# Side chains at the interface of a minibinder and a Photobacterium YqcC-like protein

The surface covered on this YqcC-like domain-containing protein from Photobacterium was a mixture of loops and helices. Two loops offered hydrophobic side chains and exposed backbone, and the neighbouring helices added aromatic and charged residues. A 67-residue minibinder laid its first helix across this surface, while its second helix reached one of the loops.

Target sequence: MDCYEKTTHLLARLEQQLRAQGLWQHSPPSEEALASTEPFAIDTLTCAEWLQWIFLPRMYHLIEERLMLPTQFNIYPYVEESARLEPELAAVLPLIAELDDWLGGANQ

Starting binder sequence: NEYIDFLRLLKKIHKQFLDAMFEAEVLQFRREHGDDVDDEVKQMEKDHEKEMKKMDEKFKKKIKSLQ

Predicted complex (target, then binder):
């Protein structure tokens, strides 16, 4: 399985889990919220919103265009801390760990 | 402070992600516009570095305010 195929599979599972947990939104955040300059837009977006509206679209774009995937990828600590406030996120943690491990190791 | 250390980790990871996205943007630009766009790419790189420095300075102010 090439890196794009496996990454696509993991991202699709992340989307499915966000939907299953009731975290998937049907309307986007404002353009102002999406333009935040804070790390992970932590001042304007929840972790689930960052995953849905920034992370997933950017990663799918890279895959569709066969562009370089990020290699220093370790968002598990952010998602884990966020699950303290959004308990439904805990369900994605094993998948986030798998994604971090895959992108951090496979692209080196 | 453990919270401040956590924010520094997030800042580092987020910058790495943004740098990776920028590199992909440059690659796509070269594909779409062909050869001989080095001056345009240099300008894109300068603009990216300005934005990263702006974010870094804003982050430093945030950290100072928490101390």
């Amino acid at each position: 399985m090439d890196c794009y195929e496996k990454t696509t599979h993991l991202l699709a599972r992340l989307e499915q889990q966000l939907r299953a947990q009731g975290l998937w939104q049907h309307s986007p955040p404002s353009e102002e919220a999406l333009a935040s300059t804070e790390p992970f837009a932590i001042d304007t977006l929840t972790c689930a919103e960052w995953l849905q509206w920034i992370f997933l679209p950017r990663m799918y774009h890279l895959i569709e265009e066969r562009l370089m995937l990020p290699t220093q990828f370790n968002i598990y600590p952010y998602v884990e801390e966020s699950a303290r406030l959004e308990p439904e996120l805990a369900a994605v943690l094993p998948l986030i760990a798998e994604l971090d491990d895959w992108l951090g190791g496979a692209n080196q | 402070n453990e919270y401040i250390d956590f924010l520094r980790l997030l800042k580092k990871i987020h910058k790495q992600f943004l740098d990776a996205m920028f590199e992909a943007e440059v690659l796509q630009f070269r594909r779409e516009h062909g050869d001989d766009v080095d001056d345009e790419v240099k300008q894109m790189e300068k603009d990216h570095e300005k934005e990263m420095k702006k974010m870094d300075e804003k982050f430093k102010k945030k950290i100072k305010s928490l101390q």

All structures and binding outcomes here were computed predictions, and none was measured.

## Step 1: H14L

Binder H14, in the first helix, rested against target loop residues P39 and F40. Replacing it with leucine brought a large predicted loss. The variant could not be placed reliably, so one can only infer that the histidine's shape or polarity mattered.

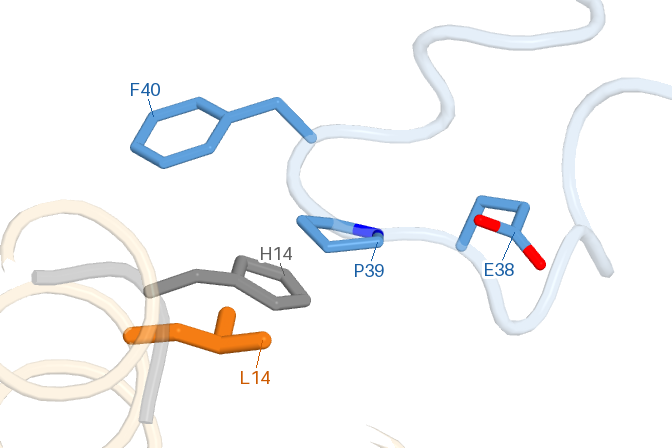
H14L beside target E38, P39 and F40, with the old side chain in gray, the new one in orange and target residues in blue. These views use one predicted model apiece and draw its polar contacts as dashes; the discussion ignores those that don't recur across predictions.

## Step 2: F6Y and I13H

In the first helix, F6 lay against target P77, Y78 and E81, and I13 against target F40 and N74. With both replaced, the modelled interface improved greatly, and this became the best design so far. Y6 retained only E81, while H13 kept both neighbours and added a hydrogen bond to the target's N74 backbone. That bond may have helped, but the step did not separate the two replacements.

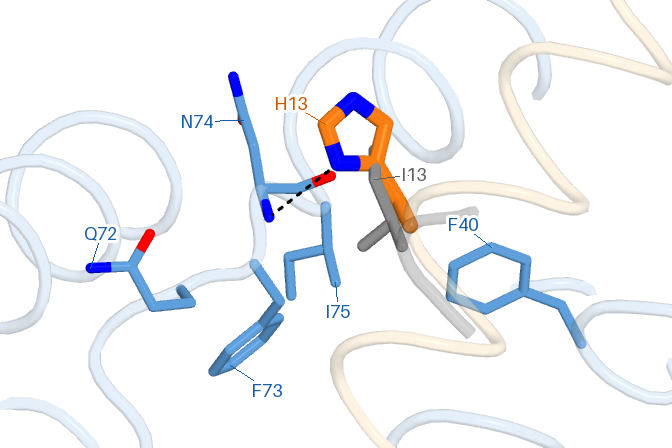
I13H with target F40, Q72, F73, N74 and I75.

## Step 3: K11I, Q16I and A24V

Along the same helix, K11 touched target P39, Q16 met target Q72 and F73, and A24 met target L67. The triple replacement was expected to hurt badly and was dropped. No dependable binding geometry emerged. Three β-branched residues could have destabilized the helix or crowded the target, but none could be blamed individually.

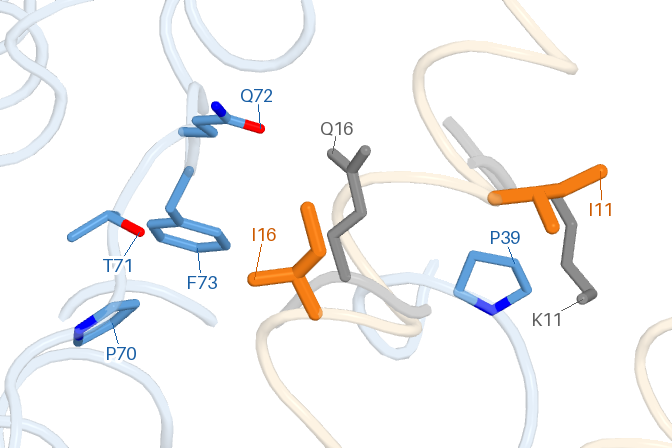
Q16I and K11I with target P39, P70, T71, Q72 and F73.

## Step 4: H14R

Binder H14, still against target P39 and F40, next became arginine. This variant underperformed severely in silico, again without a trustworthy placement. Since neither leucine nor a long cation substituted for it, the loop probably favored histidine's compact, polar ring.

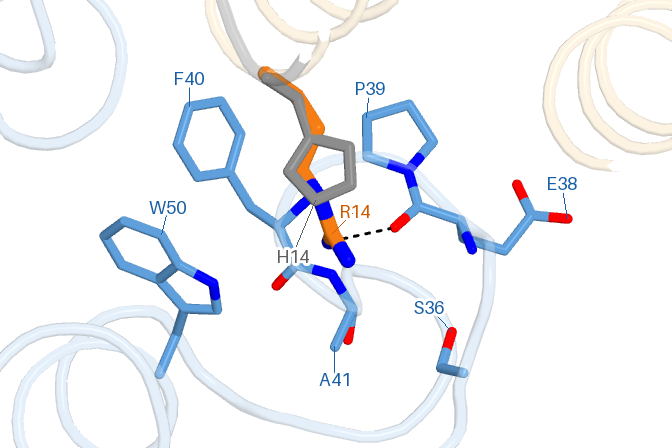
H14R among target S36, E38, P39, F40, A41 and W50.

## Step 5: Q28S

Late in the first helix, Q28 hydrogen-bonded to target H61 and leaned on target L67. Serine was predicted to strengthen binding greatly and was carried forward. S28 contacted target M68 and bonded to its backbone, suggesting that a short hydroxyl let the helix settle against this loop. Elsewhere, binder E2 gained a salt bridge to target R84, while binder H13, Q16 and M55 lost some packing.

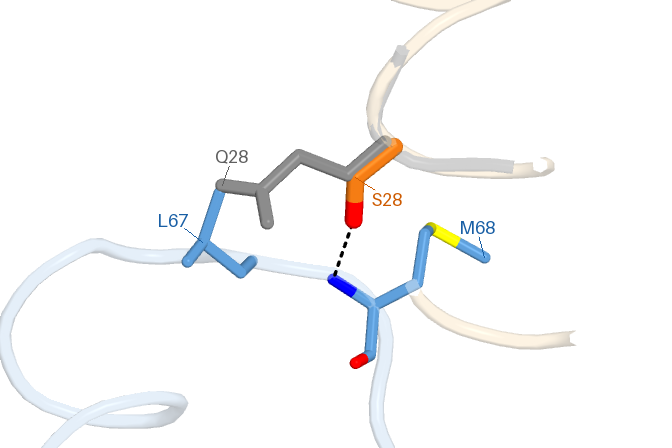
Q28S near target L67 and M68, with the old binder laid onto the new pose.

## Step 6: F17Y

Midway along the first helix, F17 sat among the target aromatics W50, F55 and F73. Tyrosine left predicted binding about the same, so phenylalanine stayed. Y17 kept all those partners, which probably mattered more than the contacts lost by binder E2, L9 and M21.

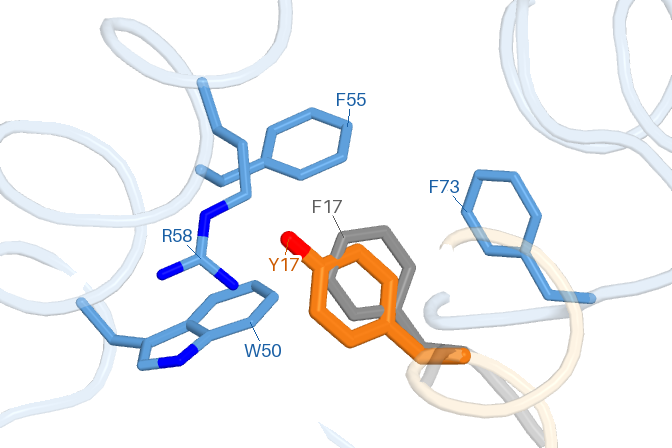
F17Y with target W50, F55, R58 and F73.

## Step 7: R31N

Binder R31, at the far end of the first helix, bonded to the backbone of target R66 and lay against target M68. Asparagine was expected neither to help nor to hurt and was not kept. N31 only grazed M68, so the arginine's hydrogen bond appeared dispensable.

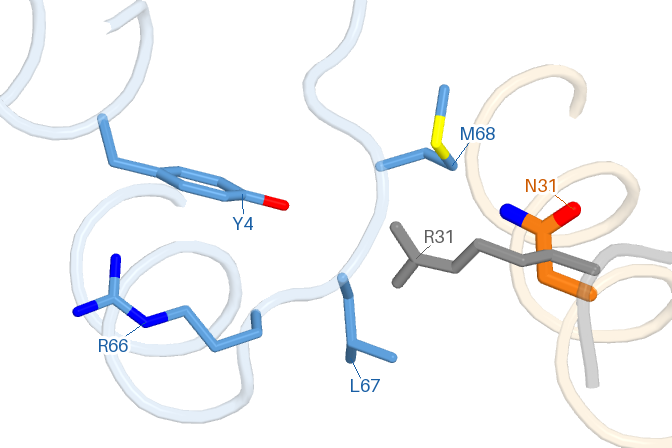
R31N with target Y4, R66, L67 and M68.

## Step 8: S28A

Alanine removed the hydroxyl from binder S28, which had bonded to the target's M68 backbone. The modelled interface deteriorated sharply, and serine remained. A28 rested on target L67 without that bond, and contacts shifted along the helix. A new bond from binder Q16 to the target's Q72 backbone apparently did not compensate. The serine's value therefore seemed to lie in its hydroxyl, beyond its small size.

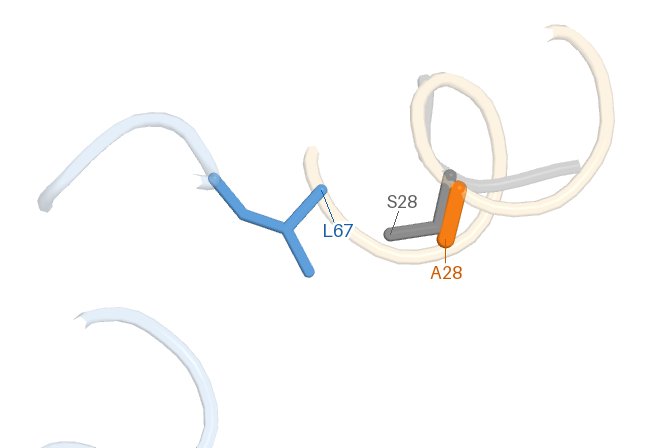
S28A near target L67, with the old binder superimposed on the new pose.

## Step 9: H13I

Binder H13 touched target F40 and P77 and bonded to the target's N74 backbone. Restoring isoleucine made no appreciable difference in silico, and histidine was retained. I13 preserved the packing without the hydrogen bond. In this background the bond seemed to add little, which cautions against crediting it for step 2.

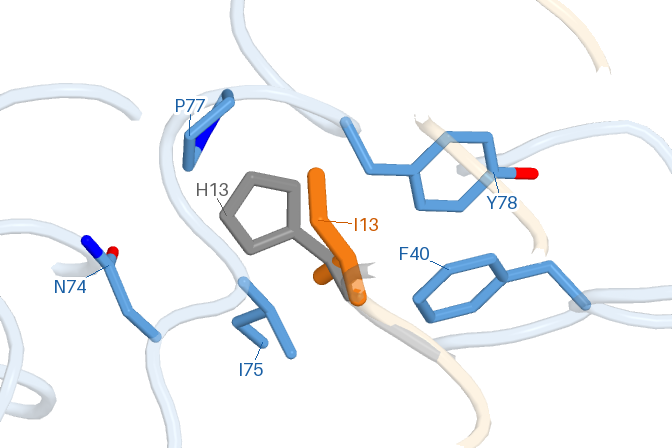
H13I with target F40, N74, I75, P77 and Y78.

## Step 10: Y6F, L10A and M55R

Binder Y6 touched target E81, and L10 lay against target F40, I42 and Y78. In the second helix, M55 only brushed target T37. Together the replacements gave a predicted gain and became the best design so far.

F6 reached target I42 and Y78 as well as E81, A10 kept F40 and Y78, and R55 bonded to the T37 backbone. Binder L7 and L9 gained packing, and binder H14 bonded to the target's F40 backbone. The smaller residue at position 10 may have allowed a closer approach, although its contribution was not isolated.

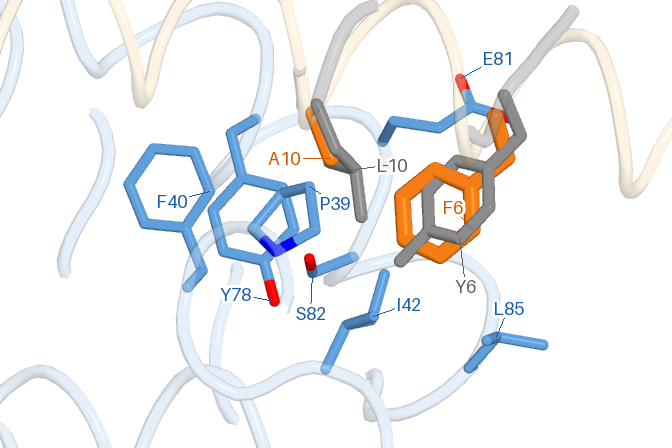
Y6F and L10A with target P39, F40, I42, Y78, E81, S82 and L85.

## Step 11: H13A

Binder H13, still touching target F40 and P77 and bonded to target N74, was cut back to alanine. Predicted binding held steady, and the replacement was not adopted. A13 kept only F40, while binder Q16 picked up target F73. The imidazole again appeared optional.

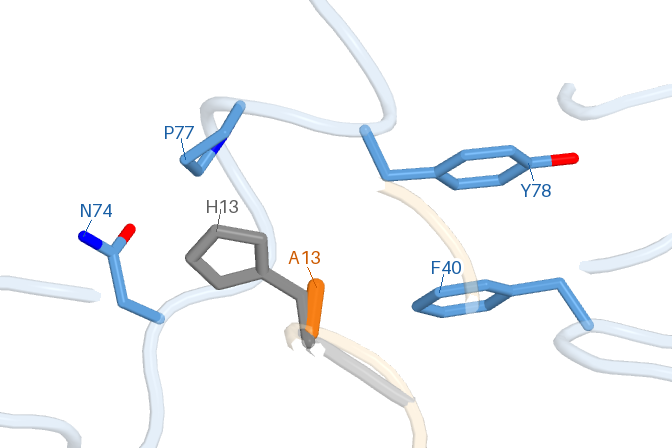
H13A with target F40, N74, P77 and Y78.

## Step 12: F17W

Tryptophan replaced binder F17 against target W50, F55 and F73. The variant performed on a par with the best design so far in silico, so F17 remained. W17 met the same partners, suggesting that this aromatic patch accommodated a larger ring without rewarding it.

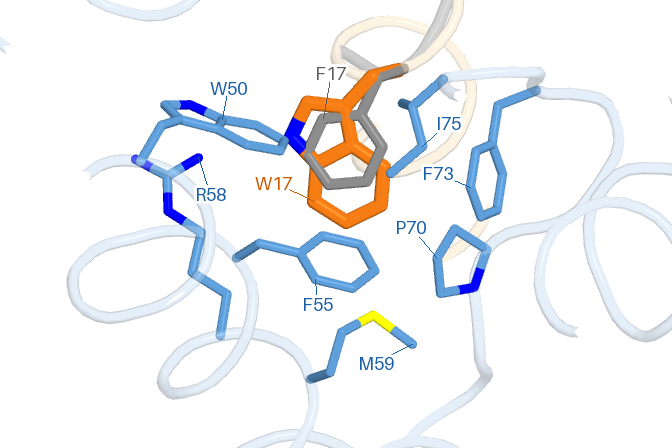
F17W among target W50, F55, R58, M59, P70, F73 and I75.

## Step 13: R55K

In the second helix, R55 lay against target T37 and bonded to its backbone. Lysine brought neither a predicted gain nor a loss, and arginine stayed. K55 scarcely reached T37, so that bond was unlikely to explain step 10 alone. A role for the shared positive charge remained possible.

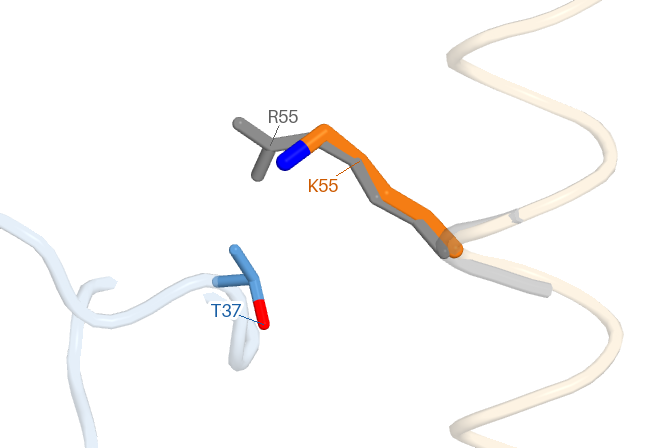
R55K beside target T37.

## Step 14: A20I and L27M

In the first helix, A20 faced target F73 and L27 touched target M68. The pair of replacements was predicted to weaken binding and was set aside. I20 additionally reached target P70 and Q72, and M27 kept M68, so the contacts did not explain the loss. Isoleucine may have crowded the loop, but methionine could also have contributed.

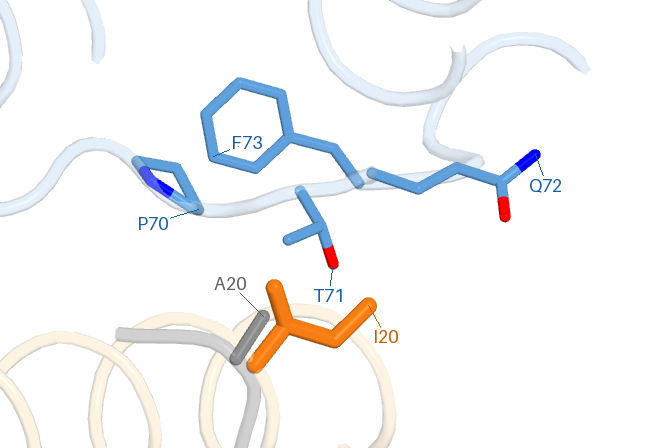
A20I with target P70, T71, Q72 and F73.

## Step 15: A10L, Q16G and S28L

Binder A10 touched target F40 and Y78, and Q16 skimmed target Q72, F73 and N74. Binder S28 met target L67 and bonded to the M68 backbone. Replacing all three produced a large predicted loss, and none was kept.

L28 lacked the hydrogen bond, and G16 made no lasting contact. L10 regained target I42 as binder F6 and L7 lost it. The missing hydroxyl echoed step 8, but added bulk at position 10 or glycine's poor helix propensity could also have mattered.

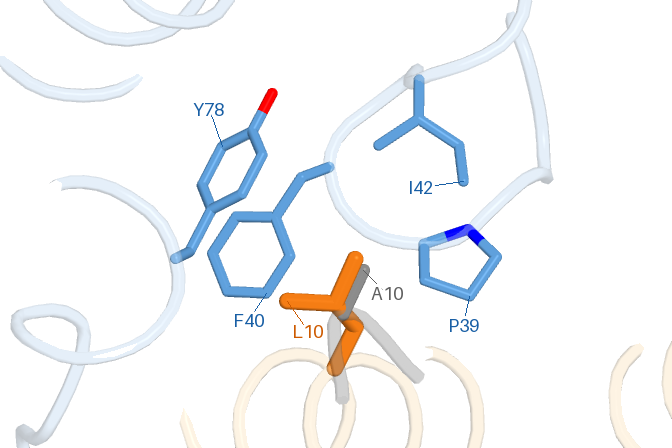
A10L with target P39, F40, I42 and Y78.

## Step 16: L9F and H13S

Binder L9 rested on the target helix at P77 and Y78, while H13 met target F40, P77 and the N74 backbone. The double replacement underperformed in silico and was discarded. F9 lost Y78, and S13 lost P77 but kept the backbone bond. Because position 13 had tolerated alanine, a poorly fitting ring at position 9 seemed the likelier cause, though it was not tested alone.

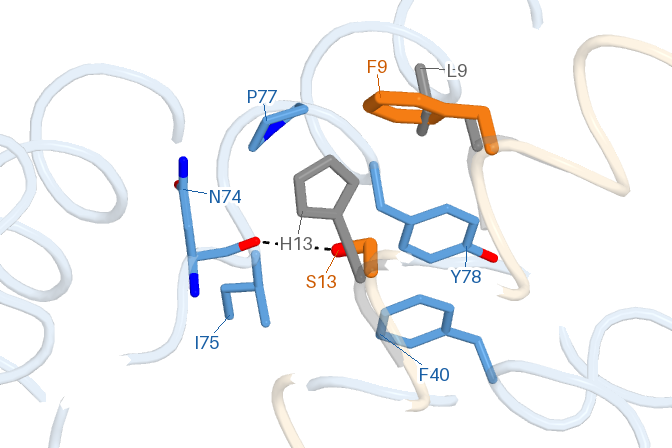
H13S and L9F with target F40, N74, I75, P77 and Y78.

## Step 17: F6T, H13V and L27K

Binder F6 contacted target I42, Y78 and E81, H13 met target F40, P77 and N74, and L27 touched target M68. With these three replaced, the modelled interface was about as favorable as before, and the best design so far stood.

T6 hydrogen-bonded to target E81, V13 nestled among target F40, I75, P77 and Y78, and K27 still lay against M68. The new contacts may have offset the loss of the phenyl ring.

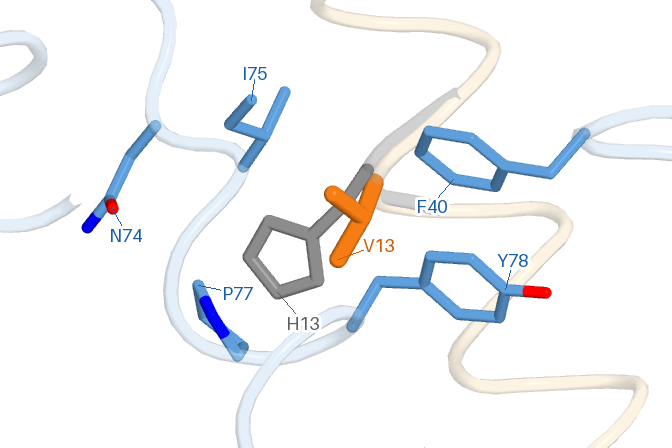
H13V with target F40, N74, I75, P77 and Y78.

## The design carrying L10A, I13H, Q28S and M55R

The best design overall came from step 10. It far outperformed the start in silico, and its interface was predicted with confidence.

Final binder sequence: NEYIDFLRLAKKHHKQFLDAMFEAEVLSFRREHGDDVDDEVKQMEKDHEKEMKKRDEKFKKKIKSLQ

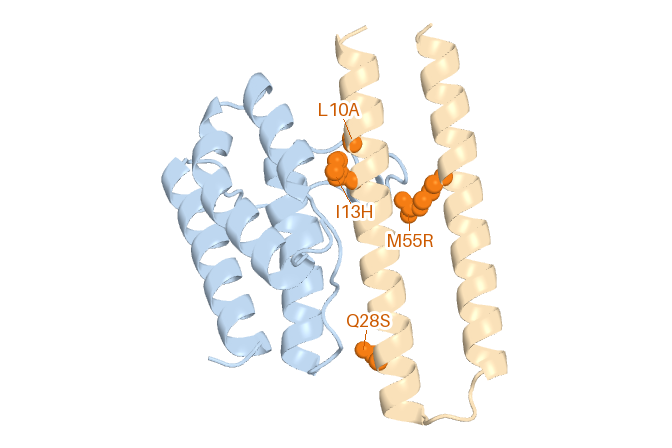
The whole final complex, with the target in pale blue, the binder in pale orange and side chains that differ from the start as orange spheres.

## What this target wants from a binder

The predictions favored a first helix that combined hydrophobic packing with hydrogen bonds to the target's loop backbones. The clearest preferences were histidine at binder position 14, against target P39 and F40, and serine at position 28, bonded to target M68. Between them, position 17 met target W50, F55 and F73 about equally well as phenylalanine, tyrosine or tryptophan.

Alanine at binder positions 10 and 20 and leucine at position 9 were favored more tentatively, since the evidence came from combined replacements. Position 13 accepted varied side chains that kept contact with target F40, and the hydrogen bonds from binder positions 13, 31 and 55 each appeared dispensable.

The predictions argued against leucine or arginine at binder position 14 and against losing the hydroxyl at position 28. They also disfavored introducing β-branched residues together at positions 11, 16 and 24. Larger hydrophobic side chains brought no predicted gain where they were tried, and this surface seemed to prefer a close fit with a few well-placed polar groups.